User: The target is Sm protein F from Microsporidia.

Target sequence: MDQISERENPKQFLANRIGKDVKVVLKWGIEYEGILGLVDKYFNIYLKNATEIVGSETTGMVGDILIRCNNIKTIQSKSK

Starting antibody Fv, numbered sequentially along each chain: VH: EVQLQESGTELVKPGASVKISCKASGYNFEDYSMHWVKQRPEQGLEWIGYILPEFDLVKYNEKFKVKATLTADQSSSTAYMQLNSLTSEDSAVYFCKRYDFMLTSDEYWGQGTTLTVSS VL: DIELTQSPSSLSASLGGKVTITCKASQDISKWLGWYQHKPGKGPRLLIHYASKLVPGIPSRFRGSGSGRDYSFSISNLEGGDIATYYCLQNLRGFTFGGGTKLEIK

Advisor: All structures and effects here are computed predictions, judged at the binding interface rather than measured.

User: What happens with isoleucine in place of VH Leu57 and asparagine in place of VL Ser30?

Advisor: The pair ranks worse than the start, which remains the reference. Neither design has a reliable placement on the target, so contacts cannot explain why.

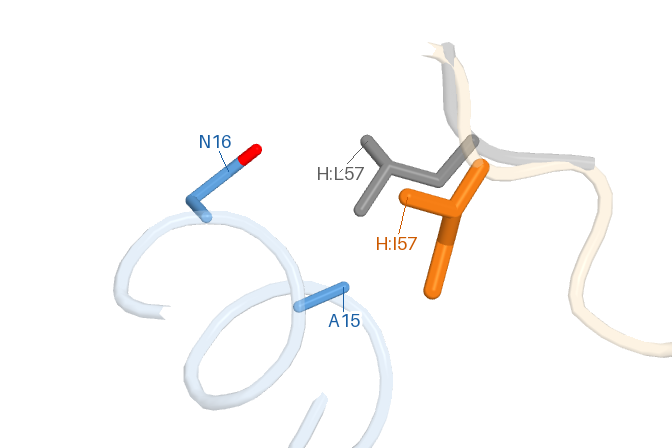
Isoleucine in place of VH Leu57 near the target's Ala15 and Asn16, with old side chains gray, new ones orange and target residues blue. Dashes in these pictures mark polar contacts in a single prediction; a bond that most other predictions lack is treated as absent in the text.

User: And tyrosine in place of VH Phe55, with aspartate in place of VL Leu92?

Advisor: This is computed to be unfavorable and is dropped. Both changes add polarity, but the placement stays too uncertain to interpret.

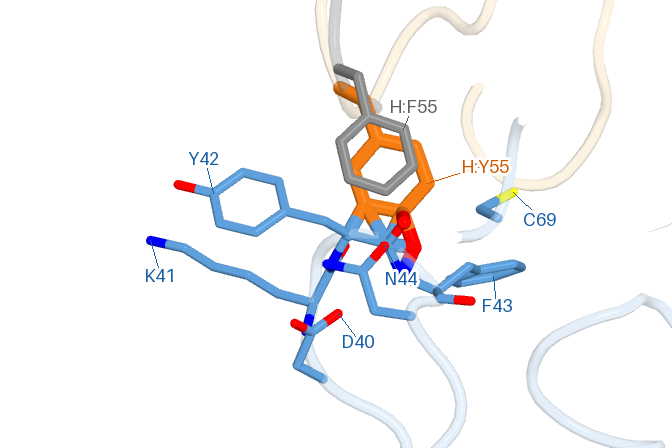
Tyrosine in place of VH Phe55, with the target's Asp40, Lys41 and Phe43.

User: What about methionine in place of VH Phe101 and tyrosine in place of VL Trp32?

Advisor: That ranks better and becomes the reference. A defined interface appears: VH Met101, in CDR-H3, rests against the target's Gly37, Leu38, Tyr46 and Lys48. VL Tyr32, in CDR-L1, touches the target's Lys48, Asn49 and Asp64, hydrogen bonding to Asp64 and the Asn49 backbone. A ring with a hydroxyl plausibly suits this polar patch, though the two changes share the credit.

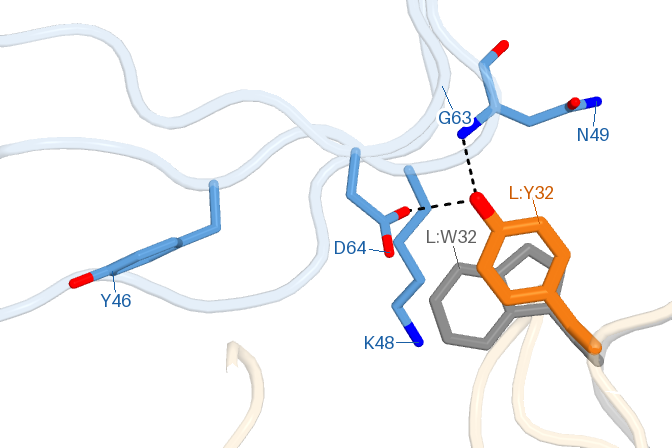
Tyrosine in place of VL Trp32, with the target's Lys48, Asn49 and Asp64.

User: How does aspartate in place of VH Glu54 fare?

Advisor: It is computed to be favorable and is kept. Both acids lie against the target's Lys41 from CDR-H2, and VH Asp31 actually loses its salt bridge to that lysine, so the contacts leave the gain unexplained.

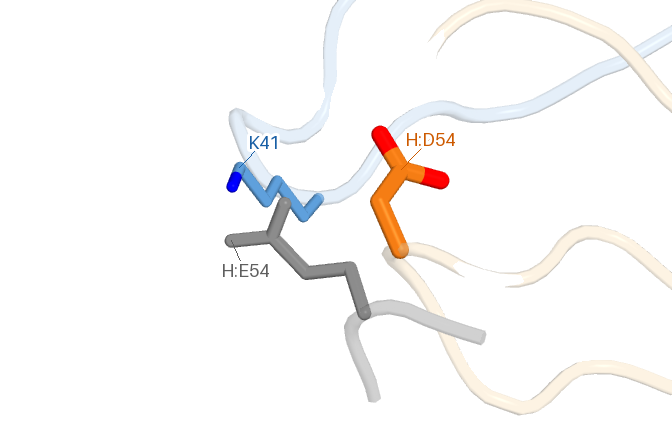
Aspartate in place of VH Glu54, beside the target's Lys41.

User: Arginine in place of VH Tyr50?

Advisor: It ranks worse, so tyrosine stays. Tyrosine only grazes the target's Ile18 and Gly37, whereas arginine hydrogen bonds to the Ala15 backbone. VH Asp31 regains its salt bridge, but VH Asp54 leaves the target's Lys41, and VH Phe55 loses its hold on the target's Lys11 and Asp40. The new bonds may come at the cost of displacing CDR-H2.

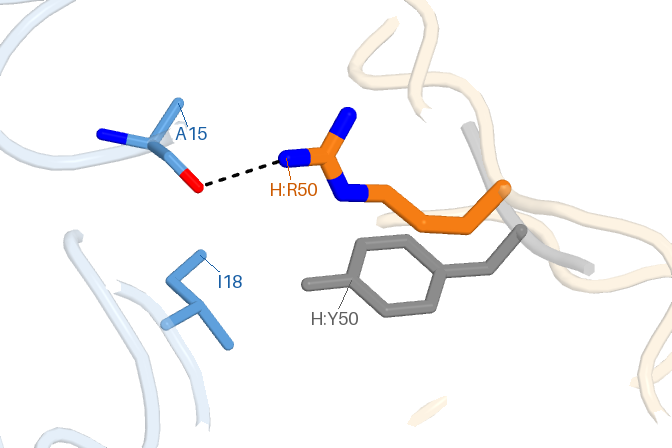
Arginine in place of VH Tyr50, with the target's Ala15 and Ile18.

User: Suppose VH takes aspartate in place of Glu30 and serine in place of Tyr50, while VL takes leucine in place of Ser30 and phenylalanine in place of Tyr32?

Advisor: The set ranks far worse, loses any dependable placement and is discarded. VL Ser30 and Tyr32 both hydrogen bond to the target's Asn49, and removing their hydroxyls may matter, but no change is isolated.

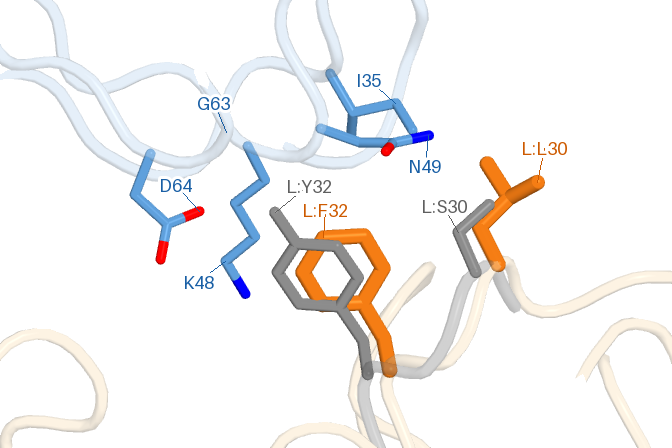
Phenylalanine in place of VL Tyr32 and leucine in place of VL Ser30, with the target's Asn49 and Asp64.

User: What of leucine in place of VH Met102 and glutamate in place of VL Leu92?

Advisor: They are computed to be strongly unfavorable, leaving no clear docking, and the reference stands. VH Met102 contacts the target's Tyr46 and Leu66, and VL Leu92 its Ile35 and Lys48. A charge beside Ile35 could be costly, as could leucine's branching.

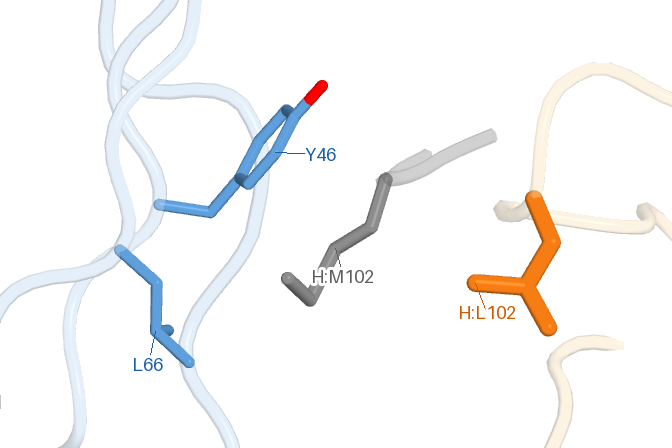
Leucine in place of VH Met102, with the target's Tyr46 and Leu66.

User: And isoleucine in place of VH Leu52?

Advisor: It ranks about the same and is not adopted. Either isomer offers a nonpolar surface to the target's Leu38, and a new contact between VH Glu30 and the target's Lys41 brings no evident benefit.

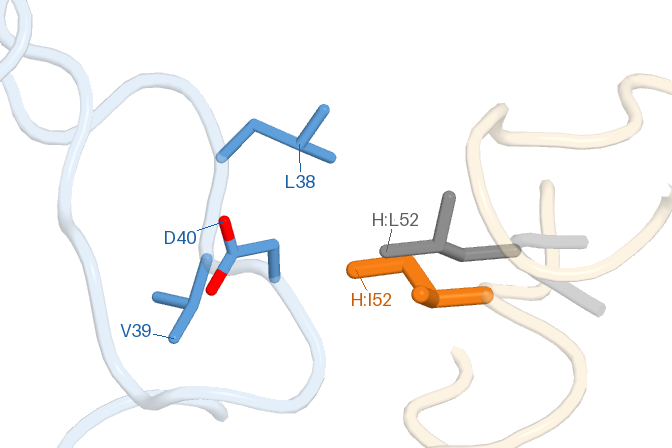
Isoleucine in place of VH Leu52, with the target's Leu38 and Asp40.

User: What does aspartate in place of VL Asn91 do?

Advisor: It ranks better and joins the reference. This CDR-L3 position keeps its backbone hydrogen bond with the target's Lys48, and VH Tyr99 gains a hydrogen bond to the same lysine. The added negative charge probably suits that positive neighbor, although no salt bridge appears at this step.

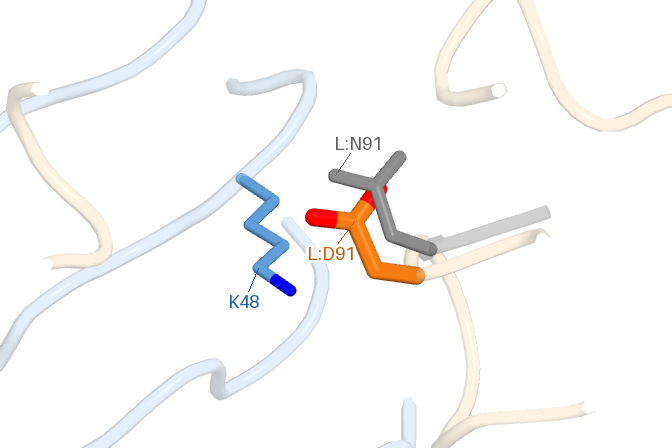
Aspartate in place of VL Asn91, beside the target's Lys48.

User: Now isoleucine in place of VH Leu52, with aspartate in place of VH Glu107?

Advisor: The pair is computed to be roughly neutral and is left out. VH position 52 trades the target's Asp40 for Leu38, while neither acid at VH position 107 makes lasting contact.

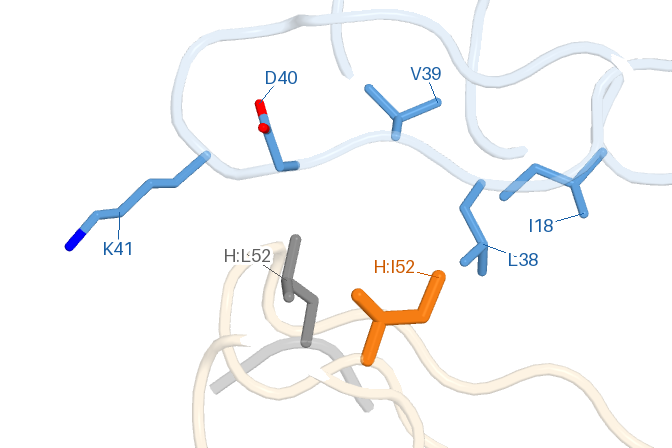
Isoleucine in place of VH Leu52, with the target's Leu38, Val39 and Asp40.

User: How about leucine in place of VL Tyr32?

Advisor: This change alone ranks far worse, so tyrosine remains. The antibody no longer has a reliable position. Leucine lacks the ring and hydroxyl, which suggests that tyrosine's packing and hydrogen bonds around the target's Asn49 and Asp64 anchor the interface.

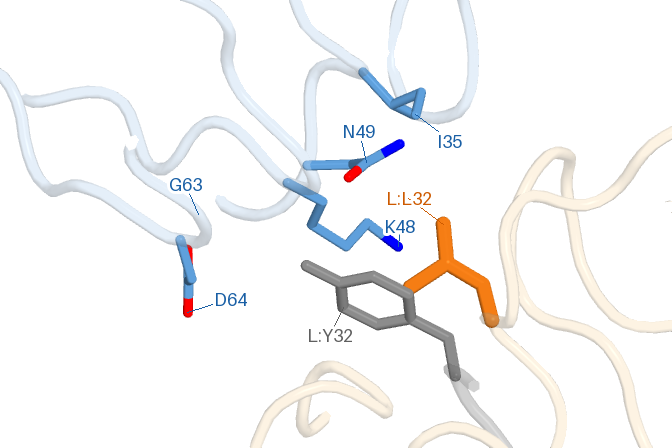
Leucine in place of VL Tyr32, with the target's Lys48, Asn49 and Asp64.

User: What if VH has arginine in place of Ser33, glutamate in place of Leu52 and serine in place of Asp54, and VL has lysine in place of Tyr32?

Advisor: The combination is computed to be highly unfavorable and is set aside, with its placement unresolved. It removes VL Tyr32 and the salt bridge VH Asp54 now makes with the target's Lys41, and puts an acid where VH Leu52 meets the target's Asp40. Any of these could contribute.

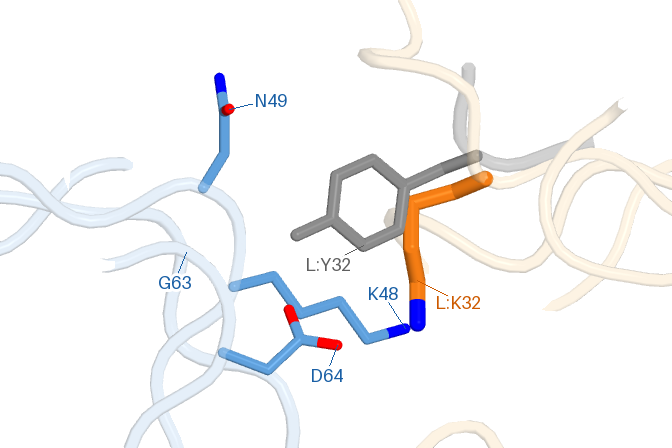
Lysine in place of VL Tyr32, with the target's Lys48, Asn49 and Asp64.

User: Within VH, what about leucine in place of Lys59, phenylalanine in place of both Met101 and Met102, and tyrosine in place of Ser105?

Advisor: This ranks far better and becomes the reference. VH Leu59 settles against the target's Ile18, which lysine only brushed. VH Phe101, the starting residue restored, adds the target's Leu47 to Gly37, Tyr46 and Lys48. VH Phe102 extends from the target's Tyr46 to Asp64, Ile65 and Leu66. VH position 105 still makes no steady contact.

Elsewhere, VL Asp91 forms a salt bridge with the target's Lys48, VH Tyr50 hydrogen bonds to its Gly37 backbone, and VH Leu57 reaches its Val39. Fuller coverage of the hydrophobic strands is a likely reason, but no single change can be credited.

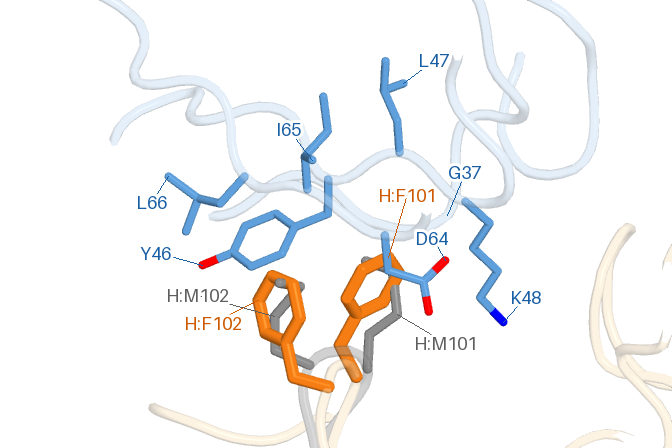
Phenylalanine in place of VH Met101 and Met102, with the target's Tyr46, Leu47, Lys48 and Leu66.

User: And glutamate in place of VH Leu103, with glycine in place of VL Ser30?

Advisor: They rank worse and are not kept. Neither residue at VH position 103 engages the target steadily, but glycine gives up serine's hydrogen bond to the target's Asn49. That may contribute, as may lost packing by VH Tyr50 and Leu52.

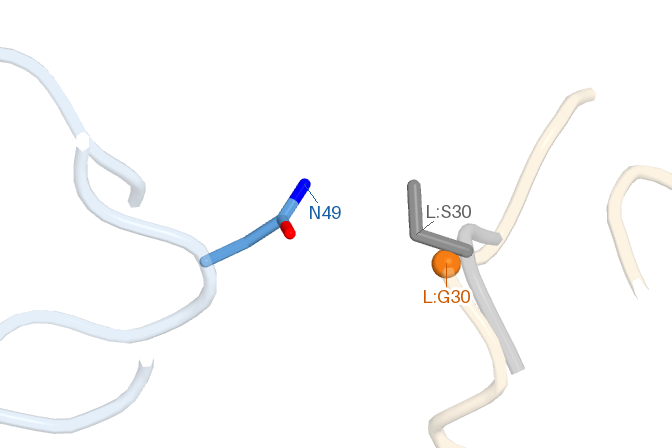
Glycine in place of VL Ser30, beside the target's Asn49.

User: Tryptophan in place of VH Leu57?

Advisor: It is computed to be unfavorable, so leucine stays. Leucine touches the target's Ala15, Ile18 and Val39. Tryptophan gives up Ile18 but adds Lys11, Leu14 and a hydrogen bond to the Val39 backbone. Meanwhile VH Phe55 loses the target's Val39 and Asp40, so the larger ring may crowd its neighbor.

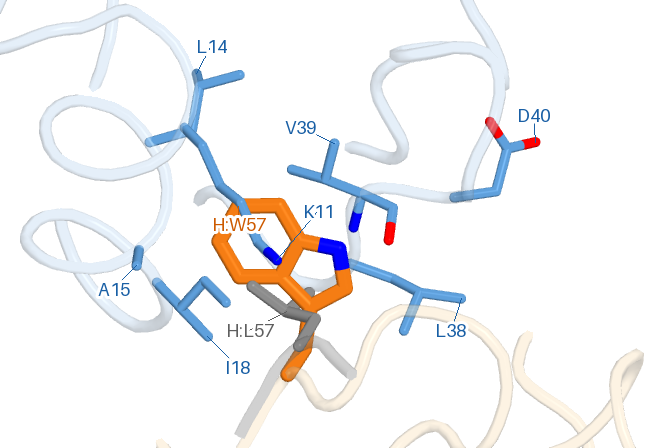
Tryptophan in place of VH Leu57, with the target's Lys11, Leu14, Ala15 and Val39.

User: What does isoleucine in place of VH Leu52 do in this reference?

Advisor: It again ranks about level and is not adopted. It keeps the target's Leu38 but loses Asp40, while VH Phe101 gains Leu38 and VH Leu57 loses Val39. These shifts seem to balance.

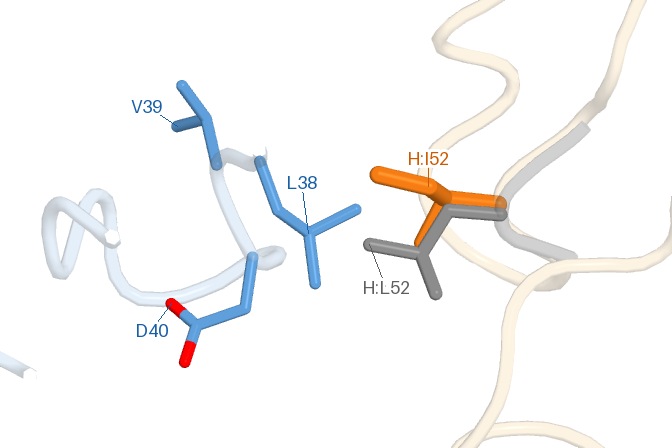
Isoleucine in place of VH Leu52, with the target's Leu38, Val39 and Asp40.

User: Which design is best overall, and what does this target want?

Advisor: The current reference ranks far better than the start and has a confidently predicted interface. It carries VH Asp54, Leu59, Phe102 and Tyr105, plus VL Tyr32 and Asp91.

Its sequence: VH: EVQLQESGTELVKPGASVKISCKASGYNFEDYSMHWVKQRPEQGLEWIGYILPDFDLVLYNEKFKVKATLTADQSSSTAYMQLNSLTSEDSAVYFCKRYDFFLTYDEYWGQGTTLTVSS VL: DIELTQSPSSLSASLGGKVTITCKASQDISKYLGWYQHKPGKGPRLLIHYASKLVPGIPSRFRGSGSGRDYSFSISNLEGGDIATYYCLQDLRGFTFGGGTKLEIK

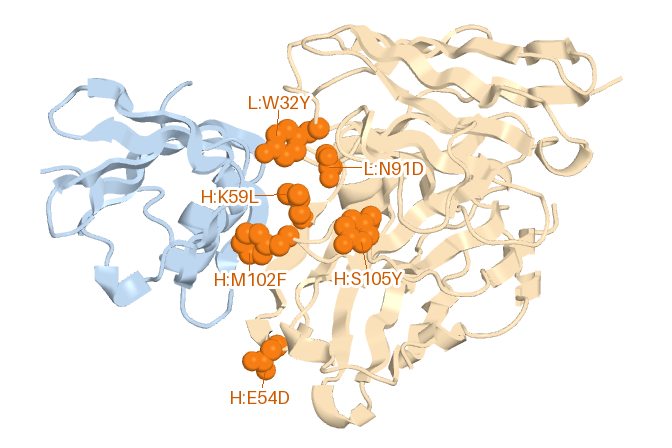
The whole complex, with the target pale blue, the antibody pale orange and side chains that differ from the start as orange spheres.

The predictions favor tyrosine at VL 32, with serine at VL 30, for hydrogen bonding around the target's Asn49 and Asp64. They favor aspartates facing the target's lysines: VH 54 at Lys41 and VL 91 at Lys48. The best design also sets aromatic rings at VH 101 and 102 around the target's Tyr46, and VH Phe55 against its Val39 to Phe43 stretch. Medium-sized hydrophobic side chains at VH 52, 57 and 59 and VL 92 cover the target's Leu38, Val39, Ile18 and Ile35.

The predictions argue against losing VL Tyr32, against arginine at VH 50 and tryptophan at VH 57, and, less certainly, against an acid at VL 92. New contacts appear not to pay when they cost neighboring residues their own.